User: The target is an anti-anti-sigma factor from Nonomuraea pusilla, and the binder is a 64-residue minibinder.

Target sequence: MTAAGAGRRGAPAGTAPSCHLLHADDLVRVTCTRGSGPSVVRLAGEVDASNAAEVGRALARARQIDELIVLDAAGLAFVDVAGVRTLARFCREGWTRLDNVPPRMMRLLRVLNWPLV

Starting binder sequence: SDKLKKIYRIIKERLKKLLQRLDEKKDPESRERNDKKLKKMYKKYDIIYIKLKKEEKKKKEKSD

Here is the predicted structure of the unmutated complex.
């Protein structure tokens, strides 16, 4: 193996974060940004029963790549029971916290019994 | 049905607007009362979704 070869492991030219689209539909975008720390998975939009399964699969794919994940909810605009159950299961199974929850969403999550679900 | 889907979307938008309006009020007694109202409205929203799922299943079984 040639250590001088290409910058394979995102090493050489830079440590610029890489951003991957894991899932997108009419309601939500799920992206994963990898960099020098834990991978950051961002949720932007709405997670409800119509897309919760797909979001769950996207989150599972991200975890297969990096065990250390931060789930960033700054763009989370709405969630229903199915969405809460999917996100809570992911966070519980991976010891991952839901970060940057907007105040409006925090209130909705509390009404829906996050994090106990 | 398309009508149920439309109702579902309308209730969802009302719930989102209610959430925003409630965030503008800070007094504790109002917040508690409004959280109960929010929970009630959310339950109605969820019931509409369940009806949608049942209706879609019925339609699929009939077209077989």

What is the site like?

Advisor: Its helices present hydrophobic residues, including V81, V84, M105, L108, V111 and L112, alongside R85, R104 and R107. Its loops add A49, A77, F78 and V79 and the acidic E46, D48 and D80. The starting binder, our first baseline, cannot be placed reliably on the target. All structures and outcomes here are computed predictions, with no experiment behind them.

User: What does the binder mutation Y42E do?

Advisor: Y42E underperforms in silico, so the baseline stays. It replaces an aromatic ring in helix 2 with a negative charge, but neither version has a dependable pose, so contacts cannot explain the result.

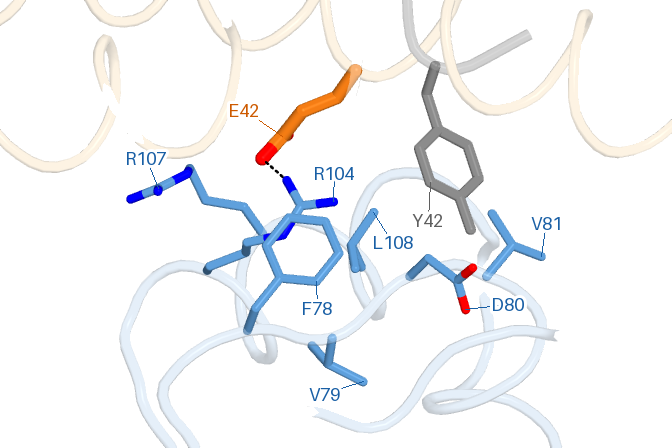
Y42E is shown with the old side chain in gray, the new one in orange and target residues, including F78, V79, D80 and V81, in blue. Throughout, dashed lines are the polar contacts of just the one model drawn; some don't hold up in repeat predictions, and the text doesn't count them.

User: And R31K, in the same helix?

Advisor: R31K comes out behind in the prediction and is dropped. Lysine keeps the charge while giving up arginine's broad guanidinium group. The binder's placement remains uncertain, leaving the cause open.

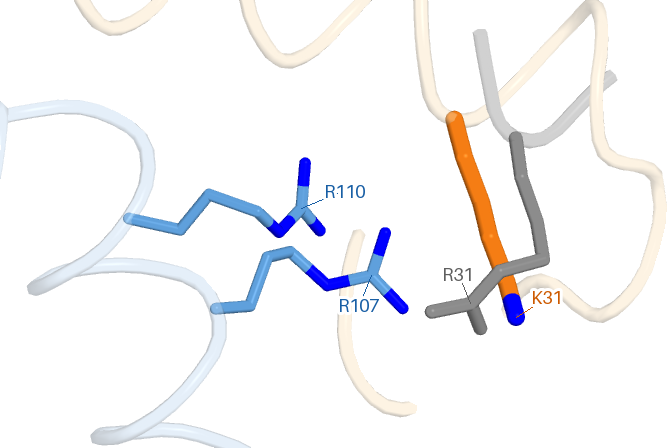
R31K is shown with target R107 and R110.

User: What about L19W in helix 1?

Advisor: L19W is predicted to be advantageous and becomes the baseline. The binder now has a defined pose, with W19 lying against target A77, F78, V79, R104, M105 and L108. The large indole probably spans this mostly hydrophobic patch between loop and helix more fully than leucine can.

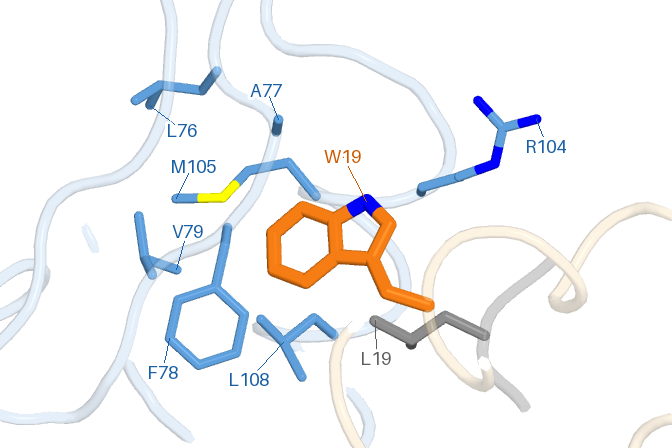
L19W is shown among target A77, F78, V79, R104, M105 and L108.

User: How does the neighboring Q20L fare?

Advisor: Q20L is predicted to be damaging and is not kept. Binder Q20 only grazes target R104, yet with leucine the pose becomes uncertain. A polar side chain may suit this rim position, though so faint a contact explains little.

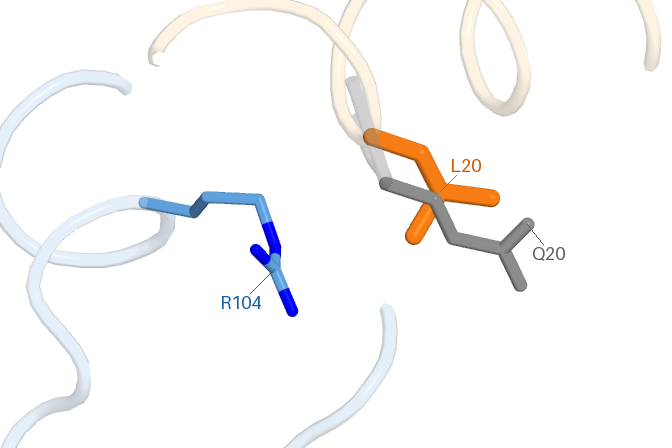
Q20L is shown beside target R104.

User: What happens with Y49F in helix 2?

Advisor: Y49F underperforms the baseline in silico, so tyrosine stays. Binder Y49 rests against target A49, whereas the phenylalanine candidate has no reliable placement. Only the hydroxyl is removed, which suggests it matters, although no hydrogen-bond partner is evident.

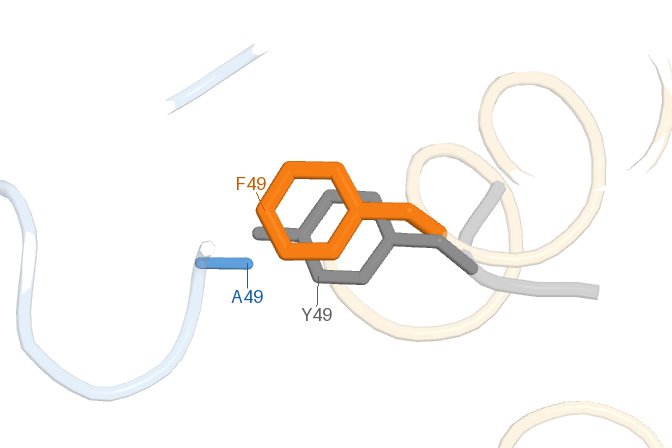
Y49F is shown with target A49.

User: And K12H in helix 1?

Advisor: K12H comes out far ahead in the prediction and joins L19W in the baseline. Lysine forms salt bridges with target E46 and D48 and touches F78. Histidine hydrogen-bonds to both acids and fits against them, F78 and L27. A compact polar ring may suit this mixed surface better than a flexible charge.

Elsewhere, binder Y8 meets target S50, binder K39 hydrogen-bonds to target N113, and binder D46 forms a salt bridge with target R85. Binder R31 loses a backbone hydrogen bond to target R107, and binder Y42 loses its links to target V79 and W114. The gain may therefore reflect a broader resettling.

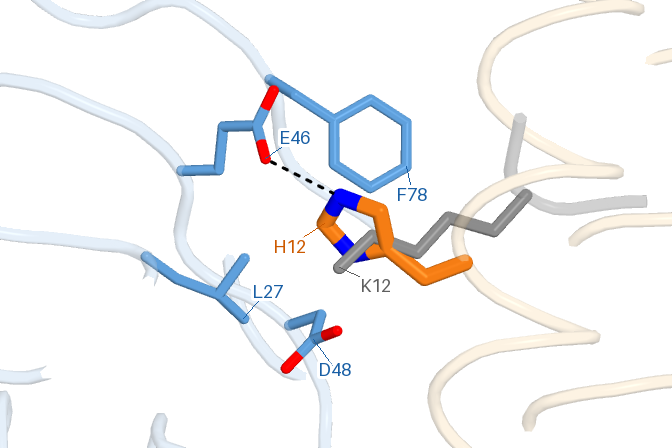
K12H is shown with target L27, E46, D48 and F78.

User: What does Q20D do?

Advisor: Q20D is predicted to be tolerated, with about the same result, and the baseline is unchanged. Aspartate turns a glancing contact with target R104 into a salt bridge. However, binder D23 loses its own bridge to that arginine, and binder L38 leaves target L108, so the gain and losses plausibly cancel.

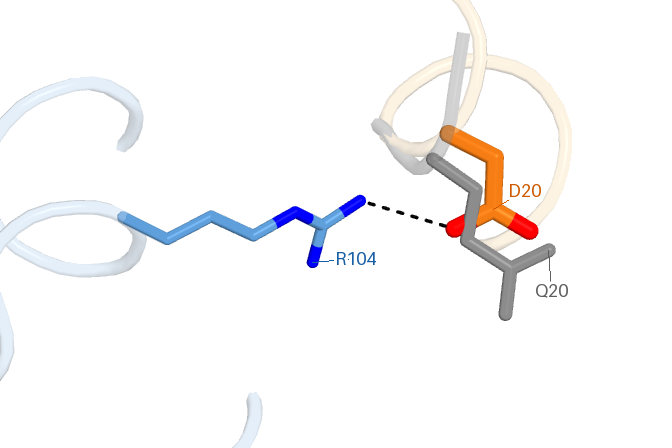
Q20D is shown beside target R104.

User: How about Y49H?

Advisor: Y49H is predicted to be severely damaging and is discarded. The tyrosine's contact with target A49 gives way to an uncertain pose. Since phenylalanine also falls short, this position may need both tyrosine's size and its polar tip.

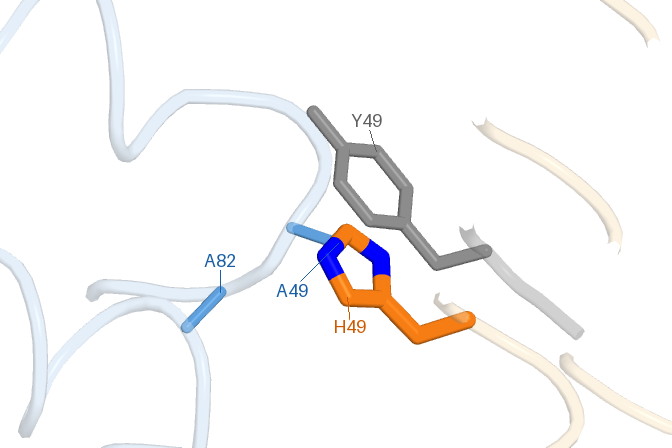
Y49H is shown with target A49 and A82.

User: And D46E in helix 2?

Advisor: D46E comes out behind in the prediction, so aspartate remains. Both acids touch target V81 and form a salt bridge with R85. Binder Y8, Q20 and R31 gain contacts, but binder K39 loses target N113 and binder Y42 loses target F78. The extra methylene may shift the helix unfavorably, though the local contacts show no defect.

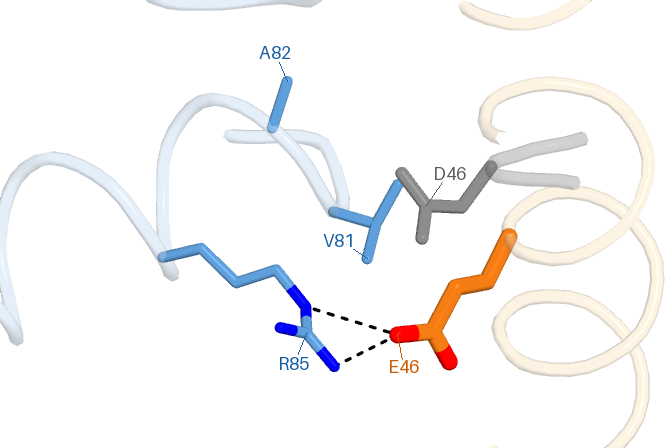
D46E is shown with target V81, A82 and R85.

User: What comes of R9M in helix 1?

Advisor: R9M underperforms in silico and is left out. Arginine just brushes target L27, and methionine makes no lasting contact. Binder H12 loses target L27 and its hydrogen bond to E46, while binder Y8 and W19 gain hydrogen bonds to target D80 and A77, respectively. These mixed changes offer no clear cause.

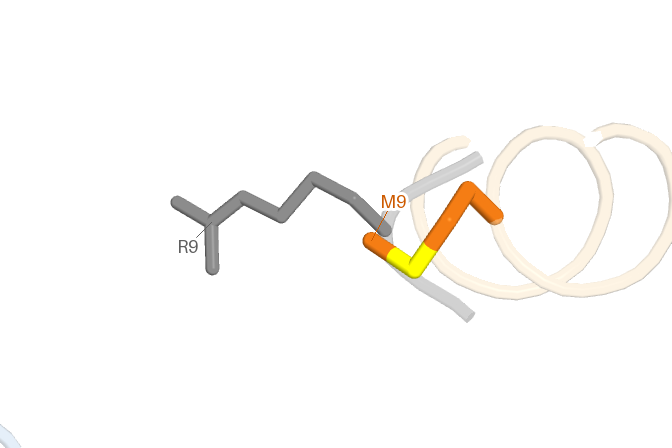
R9M is shown with the old binder laid onto the new pose and no target residue close enough to draw.

User: What about R31Y?

Advisor: R31Y comes out far behind in the prediction, and the baseline holds. Binder R31 sits near the similarly charged target R107, yet replacing it with tyrosine leaves no trustworthy pose. Lysine also underperforms in the starting binder, so arginine's shape may matter beyond its charge. An apparent repulsion is not always worth removing.

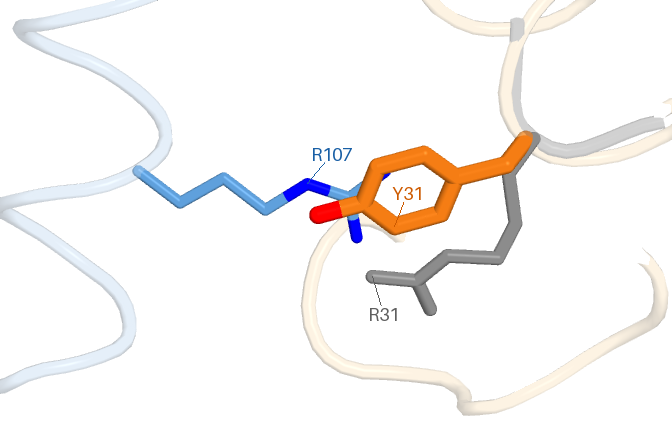
R31Y is shown near target R107, with the variant laid onto the earlier design's pose.

User: And D35N, one turn along helix 2?

Advisor: D35N is predicted to be damaging and is not adopted. Contact with target V111 survives, but the salt bridge to target R107 becomes a hydrogen bond. Because the two side chains are similar in size, the lost charge is a likely cause, although contacts also shift around binder Y8, H12 and W19.

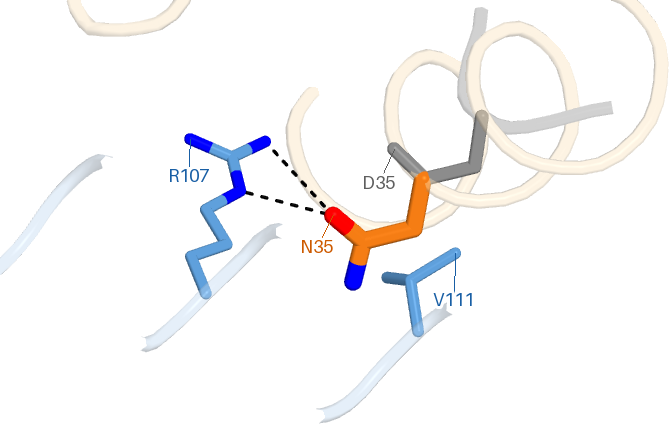
D35N is shown with target R107 and V111.

User: How does K39N fare?

Advisor: K39N underperforms by a wide margin in silico, so lysine stays. From helix 2, binder K39 hydrogen-bonds to target N113, while the asparagine candidate cannot be placed with confidence. Asparagine can form hydrogen bonds too, so lysine's reach or charge is probably what is missed.

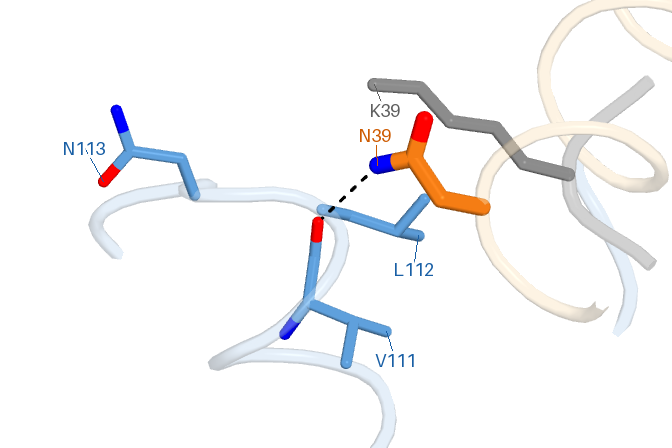
K39N is shown with target V111, L112 and N113.

User: What does D46H do?

Advisor: D46H is predicted to be strongly damaging and is dropped. Histidine still touches target V81, but offers R85 a hydrogen bond in place of a salt bridge. Binder K39 also trades its bond to target N113 for contact with V111. Together with D46E, this suggests a preference for a short, negatively charged side chain.

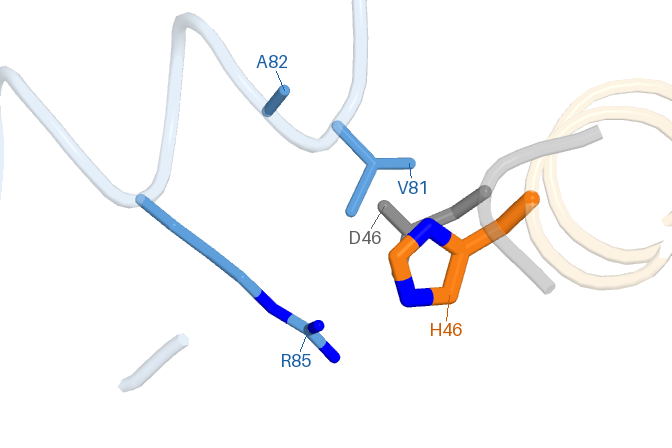
D46H is shown with target V81, A82 and R85.

User: And Y45H, next door?

Advisor: Y45H outperforms the baseline in silico and is carried forward with L19W and K12H. Tyrosine has no persistent target contact, whereas histidine nestles against target D80 and V81. The smaller polar ring may fit more easily beside the acid.

Binder Y8 moves from target S50 to A49, and binder Y8 and H12 both gain hydrogen bonds to target D80. H12 gives up target L27 and its bond to E46. Those same losses occur with R9M and D35N, so they alone are unlikely to decide an outcome.

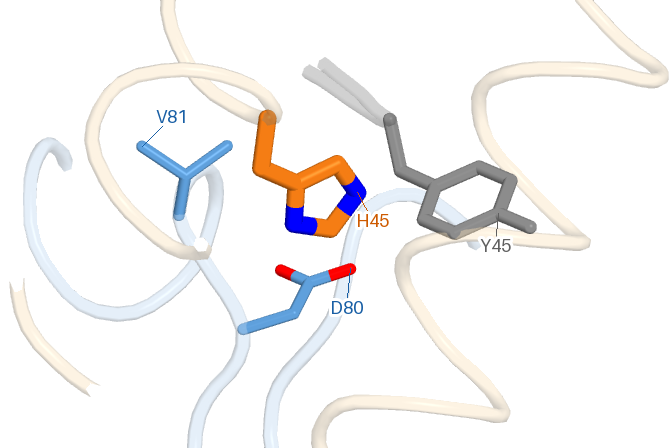
Y45H is shown with target D80 and V81.

User: What about D35Y?

Advisor: D35Y comes out behind in the prediction, and aspartate is retained. Tyrosine leans on target R107 but gives up the salt bridge and the contact with target V111. Binder L22 and D23 also lose their links to that arginine. As with D35N, charge seems important, and the bulky ring may additionally disturb its neighbors.

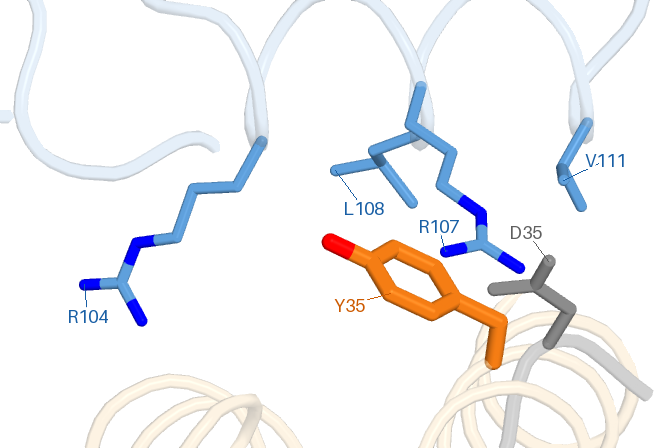
D35Y is shown with target R104, R107, L108 and V111.

User: And K60A?

Advisor: K60A comes out about level in the prediction, leaving the baseline as it is. Neither side chain keeps contact with the target from this far end of helix 2, which probably explains the indifference.

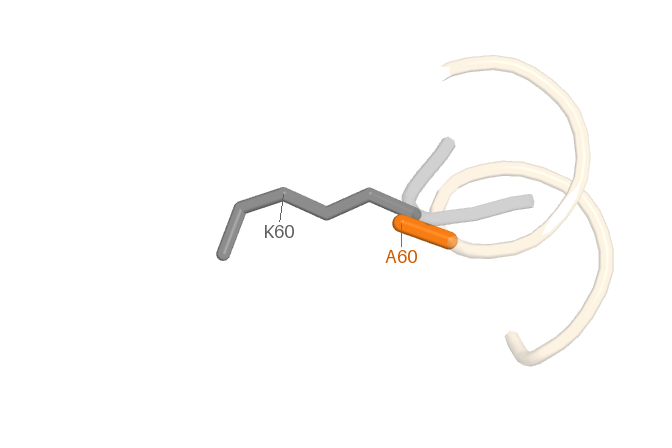
K60A is shown with no target residue close enough to draw.

User: Which candidate is best overall?

Advisor: The one combining K12H, L19W and Y45H comes out far ahead of the start in the prediction, with a confidently modelled interface.

Its sequence is: SDKLKKIYRIIHERLKKLWQRLDEKKDPESRERNDKKLKKMYKKHDIIYIKLKKEEKKKKEKSD

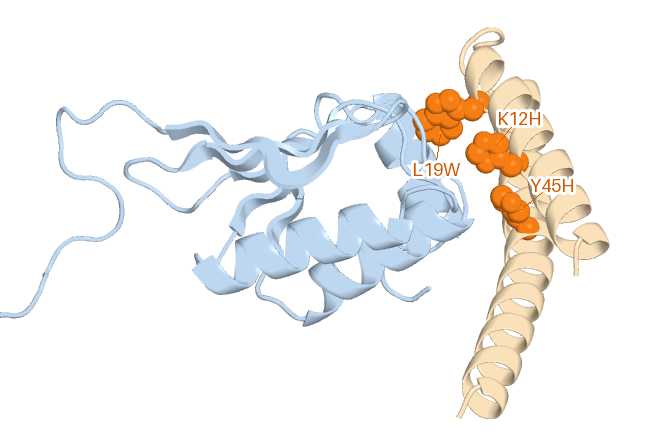
The whole final complex is shown with the target in pale blue, the binder in pale orange and the side chains changed by K12H, L19W and Y45H as orange spheres.

User: What does this target want from a binder?

Advisor: The predictions favor a large aromatic anchor at binder position 19, against target A77, F78, R104, M105 and L108. They also favor compact polar rings at binder positions 12 and 45, which gather around target D80 along with binder Y8. Binder L15 covers target F78, binder L38 and Y42 meet target L108, and binder Y49 ends up against target V81, A82 and R85.

The target's arginines are best met with acids: binder D35 pairs with target R107, binder D46 with target R85, and binder D23 with target R104 and R107. Another acid at binder position 20 adds no predicted benefit.

On the binder, the predictions argue against neutralizing D35 or D46, lengthening D46, putting leucine at 20 or glutamate at 42, and swapping Y49 for phenylalanine or histidine. They also favor keeping the long basic side chains of R9, R31 and K39, even though contacts explain those preferences only in part.